# Fitting a minibinder to an antirestriction protein from Gilvimarinus

The binder covered a mostly helical surface of the Gilvimarinus antirestriction protein, where nonpolar side chains lay among charged ones, bordered by loops. All structures and binding effects described here were computed; none was measured experimentally.

Target sequence: MQSNAAEVQPVTAEAVPTEERVDTLPSFFPSCYLEFELMVFDVARTISKTYQGVSGYWQFYRLSNGGFYMAPHCDGEFEVTIPFGNGFRGSLSADAFGVAVTLYAYCFIAEKFQDADLADHYARLYDYMSDHKEAGSIWQAID

Starting minibinder, 73 residues: MPDFESLEEIIESLEEKQEELVANGASPELLSQMEAVLDRVRELAAAGDADYLDHPDAKLYYVYGQRLVEEAR

Predicted complex (target, then binder):
């Protein structure tokens, strides 16, 4: 089936260099990047008692399909409990935690700002998540 | 870019910019964005990390504050 190589390529993530951080969020979310970032931190604090807030560095990631997510830059795991719905309880790596938190942030900020681009960003990150090594745990957290 | 010696100095500079936005009649949206910037830097200062000034995000929030004032003009 190599002759049908027009099929979707896997979505990849690329870490945003430090010097590009100041322009990254405004380029993705020109009208609400500060509100988006605050939502990410609010969700993180709400769903994880092991998250201690703001002292950690969050790595920004560009996705090859035009999406975005951010995640704590650390080797730890985060205990997650979803209090506003599905009852998920489990542990996620920092990277998977960031994917889950960012997916929730897209949902909550889209309700607040009614911005169609945020729904597109959710879909792009969801596509990336479906091939993630922790996809099962992320799906359980966001379901 | 000023040579800040503490997160408190960054907070004071951003508070001056917030006062400028108020004096210039900035929109509620711009004022909300400046408050978000201040909230974030205050959270970093409350964590007590003395080395944070070399952290790239300290400068990031200062730059965000400068851009909000420029946007209001």
């Amino acid at each position: 089936m190599q002759s049908n190589a027009a099929e979707v390529q896997p979505v990849t993530a690329e870490a945003v260099p430090t010097e590009e951080r100041v322009d990254t969020l405004p380029s993705f979310f020109p009208s609400c990047y500060l509100e988006f970032e605050l939502m990410v931190f609010d969700v993180a604090r709400t769903i994880s008692k092991t998250y201690q807030g703001v002292s950690g560095y969050w790595q920004f990631y560009r996705l090859s399909n035009g999406g975005f997510y951010m995640a704590p830059h650390c080797d730890g795991e985060f205990e997650v409990t979803i209090p506003f719905g599905n009852g998920f309880r489990g542990s996620l790596s920092a990277d998977a935690f960031g994917v889950a938190v960012t997916l929730y942030a897209y949902c909550f900020i889209a309700e607040k700002f009614q911005d169609a681009d945020l729904a597109d960003h959710y879909a792009r990150l969801y596509d990336y998540m479906s091939d993630h090594k922790e996809a099962g745990s992320i799906w359980q957290a966001i379901d | 870019m000023p040579d800040f010696e503490s997160l408190e100095e960054i907070i004071e500079s951003l508070e001056e910019k917030q006062e400028e936005l108020v004096a210039n009649g900035a929109s509620p949206e711009l004022l909300s964005q400046m408050e978000a910037v201040l909230d974030r830097v205050r959270e970093l200062a409350a964590a007590g990390d003395a080395d944070y000034l070399d952290h790239p995000d300290a400068k990031l929030y200062y730059v965000y504050g400068q851009r909000l004032v420029e946007e209001a003009r």

The binder's second helix lay across target L34, L38 and F41, while its third ran past target R21, V22 and E37. Each variant carried one replacement and was compared with the template, the best design up to that point.

## The connecting loop and the start of helix 2

H55V replaced a binder loop histidine that rested against target Y57. The change was predicted to be neutral and was not kept. Valine made no lasting contact, but the binder shifted, bringing its D57 against target Y57 and its Q33 into a hydrogen bond with target E35, which may have compensated.

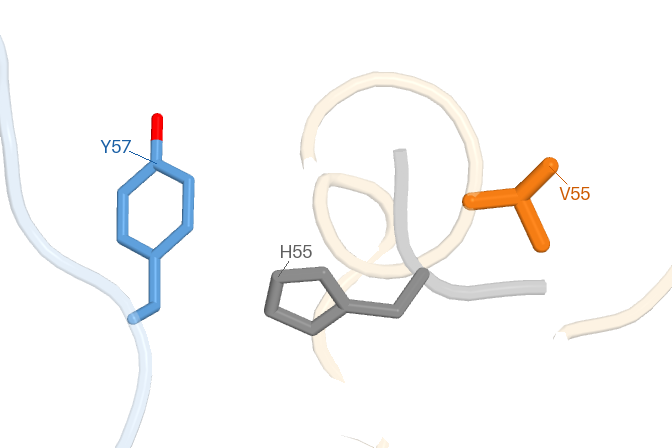
H55V beside target Y57, with the old side chain in gray, the new one in orange and the target in blue. In every panel, a dashed line is a polar contact in that particular model; the text counts only contacts that most of the models share.

E29K reversed the charge of a helix 2 residue that had no stable partner. The modelled interface improved greatly, and this variant became the template. Lysine hydrogen-bonded to the backbone of target S31, and binder Q33 to target E35. A positive charge probably suited the neighborhood of that acidic residue better than a negative one.

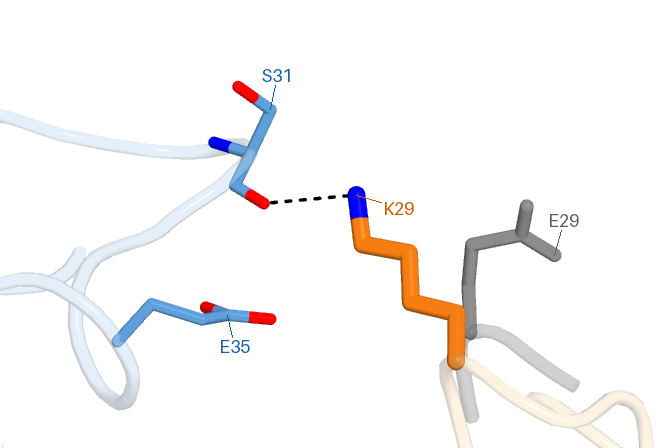
E29K with target S31 and E35.

## Helix 3 and the adjoining end of helix 2

Y64L replaced a helix 3 tyrosine that nestled among target V22, P26, Y33 and L34 and hydrogen-bonded to the V22 backbone. The variant was predicted to bind far more weakly. It could not be placed reliably on the target, so its contacts were unknown, although leucine lacks both the ring and the hydroxyl.

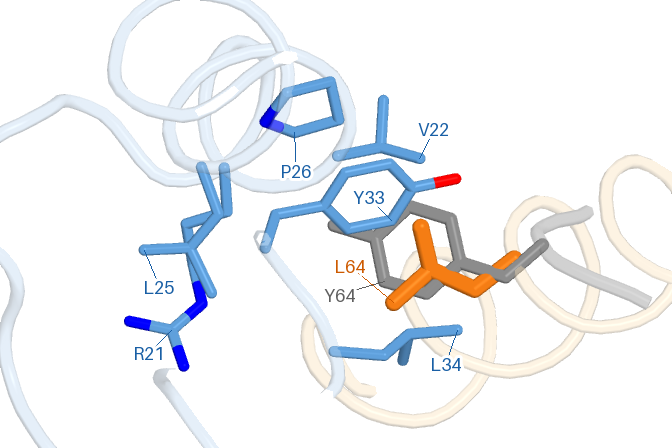
Y64L among target V22, P26, Y33 and L34.

D57N removed the charge from a helix 3 aspartate that formed a salt bridge with target R21. Predicted binding diminished sharply. Asparagine still hydrogen-bonded to R21, apparently a poor substitute for an ion pair. Binder Y64 also lost its hold on target V22, and binder R40 approached the similarly charged target R45, although binder P56 gained contact with target T18.

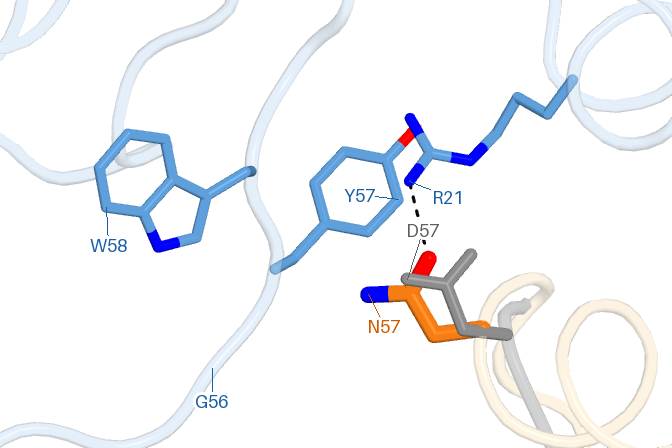
D57N near target R21 and Y57.

Y64R put a flexible, charged side chain where the binder's tyrosine met target V22, P26, Y33 and L34. The modelled interface deteriorated badly. Arginine touched target L34 and formed a salt bridge with target E37, which seemingly could not repay the lost ring contacts and backbone hydrogen bond.

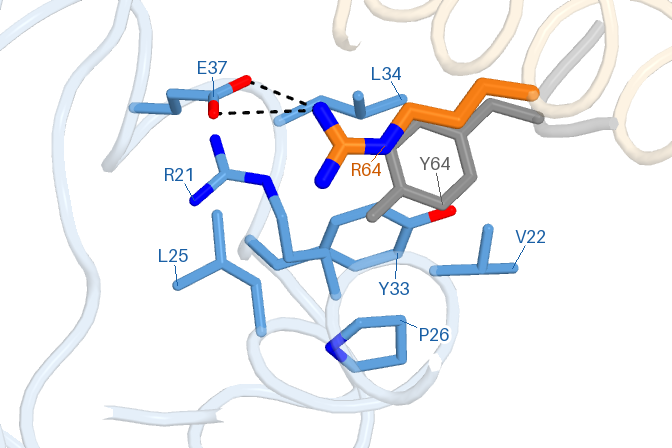
Y64R with target V22, L34 and E37.

D57G removed the binder side chain that paired with target R21. This was predicted to be strongly deleterious. No trustworthy bound arrangement emerged, but glycine cannot form the salt bridge and may also have loosened the helix.

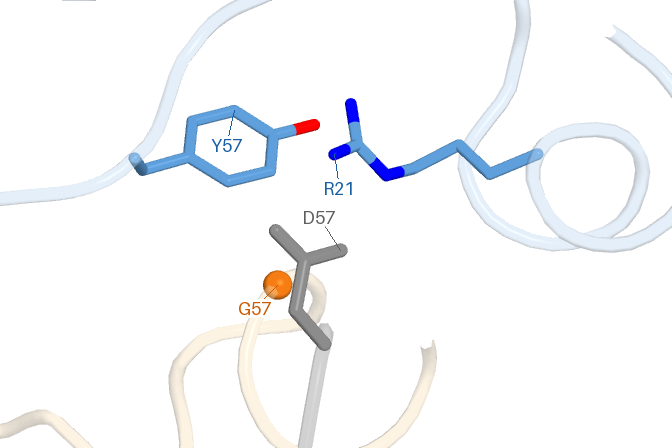
D57G beside target R21 and Y57.

L44V shortened a helix 2 leucine that only grazed target S55. The variant was predicted to bind more weakly. Valine had no consistent partner, and binder Y64 lost its hydrogen bond to target V22. Local contacts explained little; perhaps valine, which favors helices less than leucine does, disturbed the binder's shape.

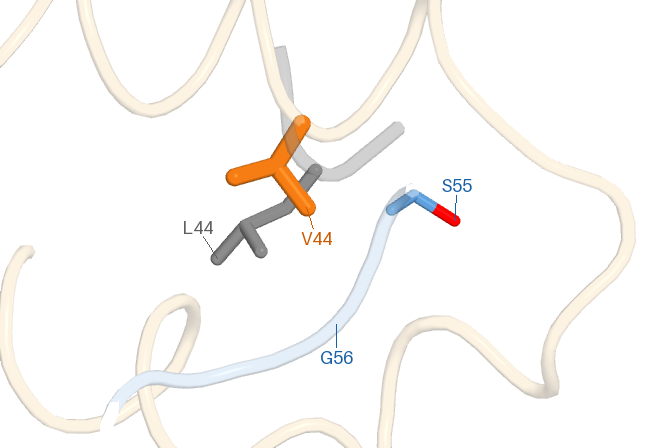
L44V near target S55 and G56.

Y64F removed only the hydroxyl of the binder tyrosine that bonded to the target V22 backbone. Predicted binding fell steeply. Phenylalanine preserved the contacts with target V22, P26, Y33 and L34 but could not make the hydrogen bond, suggesting that aromatic packing alone was insufficient here.

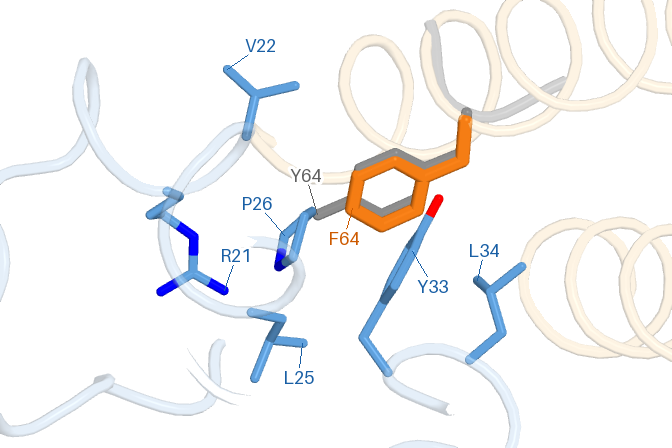
Y64F among target V22, P26, Y33 and L34.

D57E lengthened the binder's acidic partner for target R21 by one carbon. The modelled interface deteriorated. Glutamate kept the salt bridge and reached target Y57 and the W58 backbone, but it came near the negative target E37, and binder Y64 lost its backbone hydrogen bond. Retaining the charge probably made this less costly than asparagine or glycine.

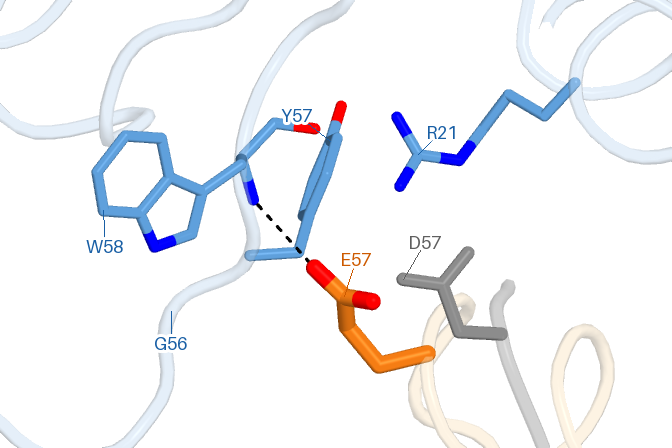
D57E with target R21, Y57 and W58.

E43S replaced a helix 2 glutamate that formed a salt bridge with target R45. Predicted binding was essentially unchanged, and the template still carried only E29K. Serine did not engage the target, and binder Q33 lost its hydrogen bond to target E35, so neither lost interaction appeared essential.

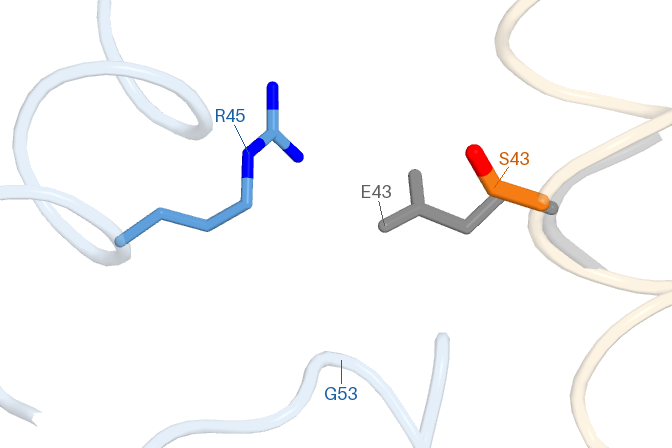
E43S near target R45 and G53.

## The edge beside target S31

K29N exchanged the binder lysine bonded to the target S31 backbone for a shorter, uncharged residue. The variant was predicted to bind much more weakly. Asparagine kept that bond, but binder Q33 lost its hydrogen bond to target E35, and binder L68 parted from target L34. Lysine's value therefore probably depended on its charge or reach.

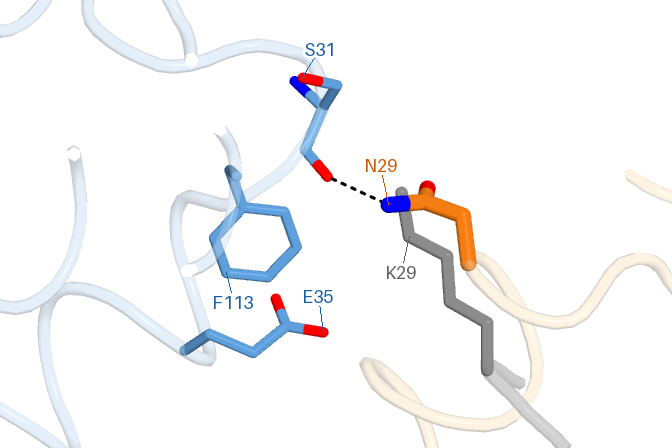
K29N with target S31, E35 and F113.

K29F placed an aromatic ring at the same binder position, in place of the lysine bonded to target S31. It was predicted to be deleterious. The ring leaned on target E35, but the S31 bond disappeared, as did binder Q33's contacts with E35 and binder Y64's backbone hydrogen bond. Nonpolar contact seemed not to compensate for these losses.

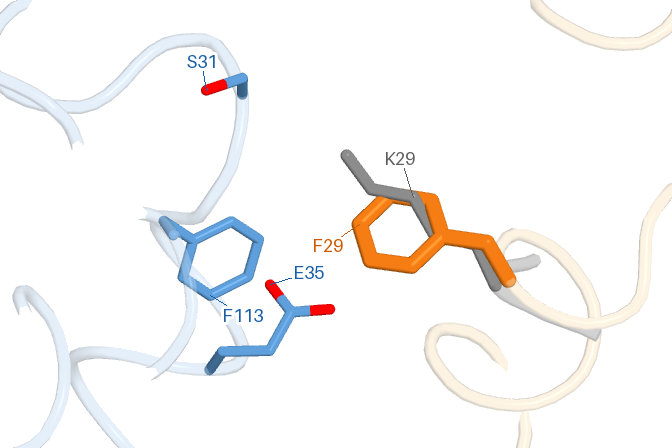
K29F with target S31, E35 and F113.

## The nonpolar surfaces around target V22 and L34

L60M replaced a helix 3 leucine lying against target R21 and V22. The variant was predicted to bind more tightly and became the template. Methionine retained both contacts and also reached target F60, probably because its unbranched chain could extend farther.

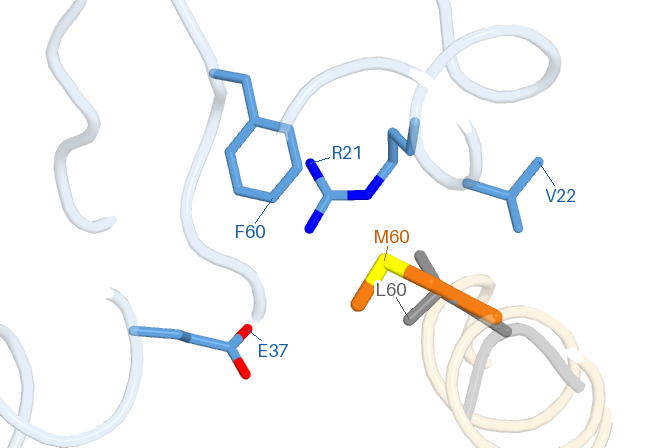
L60M among target R21, V22 and F60.

A36I enlarged a helix 2 alanine that made no persistent target contact in the template. This was predicted to boost binding, and it was carried forward with E29K and L60M. Isoleucine fitted against target L34, E35 and L38, likely burying surface that alanine had left uncovered.

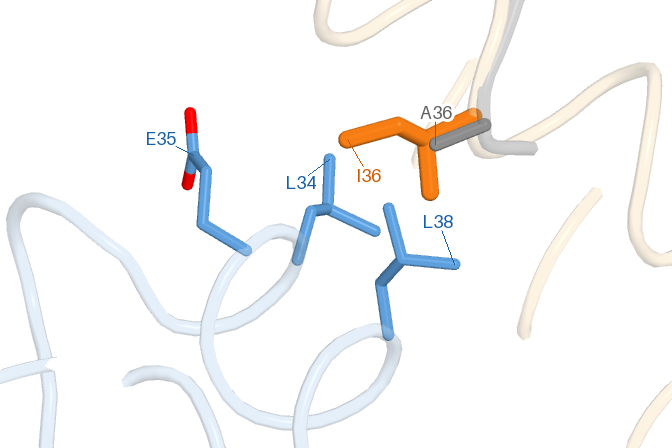
A36I facing target L34, E35 and L38.

V63I added a carbon to a helix 3 valine touching target V22. The modelled interface was about as good as before, so valine stayed. Isoleucine met the same residue, and its extra bulk apparently found nothing more to cover.

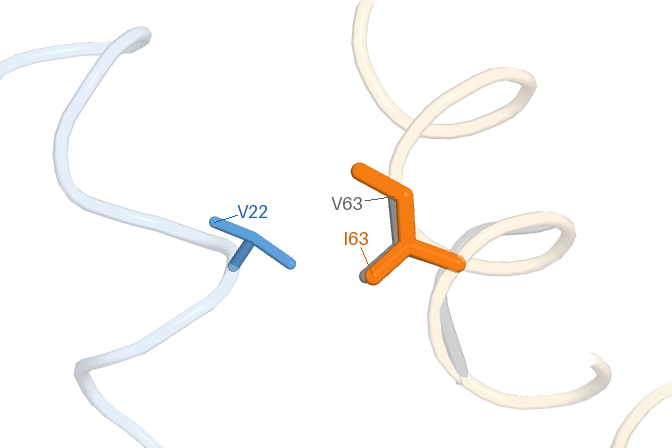
V63I beside target V22.

## Along helix 2

A45L enlarged a binder alanine with no regular target partner. The replacement was predicted to be neutral and was not adopted. Leucine also stayed clear of the target, presumably because this position lay outside the interface.

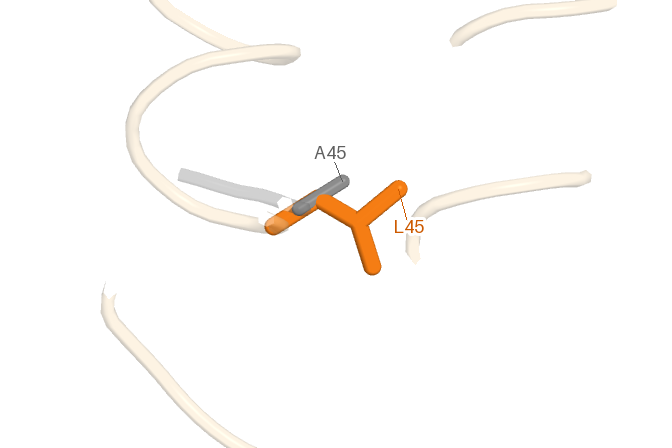
A45L, with no target residue near enough to be drawn.

K29R substituted another long, positive side chain for the binder lysine bonded to target S31. Predicted binding held steady, and lysine remained. Arginine kept the backbone bond, formed a salt bridge with target E35 and touched target F113. The charge and reach common to both residues seemed to matter more than these additions.

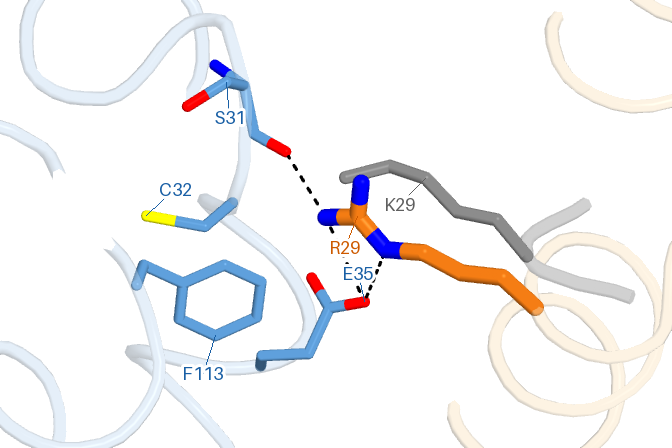
K29R with target S31, E35 and F113.

V37A trimmed a binder valine resting on target L34. It made little difference to predicted binding and was not kept. Alanine only brushed L34, but binder Y61 now contacted that leucine, possibly making up the loss.

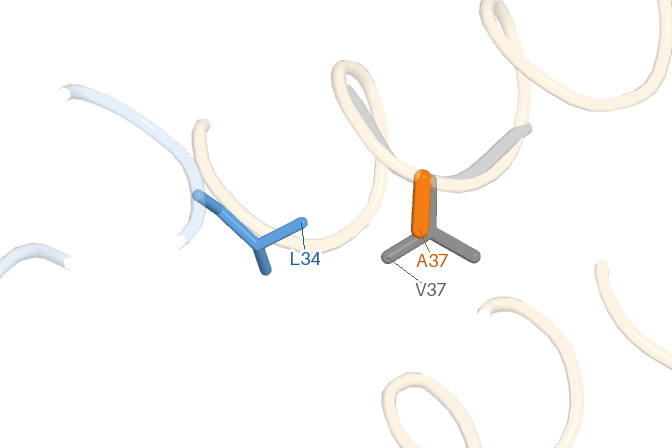
V37A beside target L34.

E43M replaced a binder glutamate that, in this template, only skimmed target R45 and V54. The modelled interface neither improved nor deteriorated, and the template stood. Methionine settled against target V54; together with the serine variant, this suggested a tolerant position.

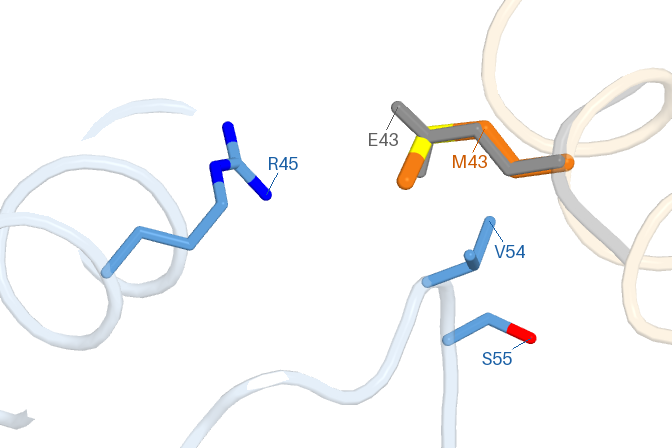
E43M near target R45, V54 and S55.

## The interface as a whole

The best design was E29K/A36I/L60M, predicted to bind far more tightly than the starting minibinder.

Final sequence: MPDFESLEEIIESLEEKQEELVANGASPKLLSQMEIVLDRVRELAAAGDADYLDHPDAKMYYVYGQRLVEEAR

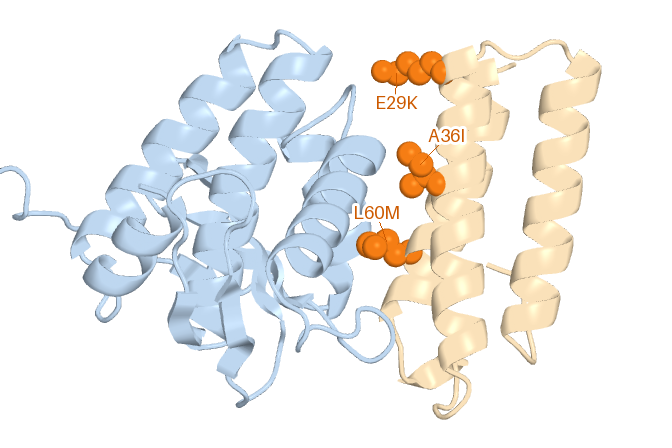
The final complex, with the target in pale blue, the binder in pale orange and the E29K/A36I/L60M side chains as orange spheres.

On binder helix 3, the predictions favored tyrosine at 64, with its ring among target V22, P26, Y33 and L34 and its hydroxyl bonded to the V22 backbone. They also favored aspartate at 57, opposite target R21, and a flexible methionine at 60. On helix 2, they favored lysine or arginine at 29, near target S31 and E35, and the nonpolar bulk of isoleucine at 36, against target L34 and L38. Binder Y61 and R67 paired with target E37 and D23, respectively, but were never varied.

Binder positions 37, 43, 45, 55 and 63 tolerated the replacements tried. The predictions disfavored losing the hydroxyl or ring at 64, neutralizing or lengthening the acid at 57, placing an acidic or uncharged residue at 29, and using valine at 44.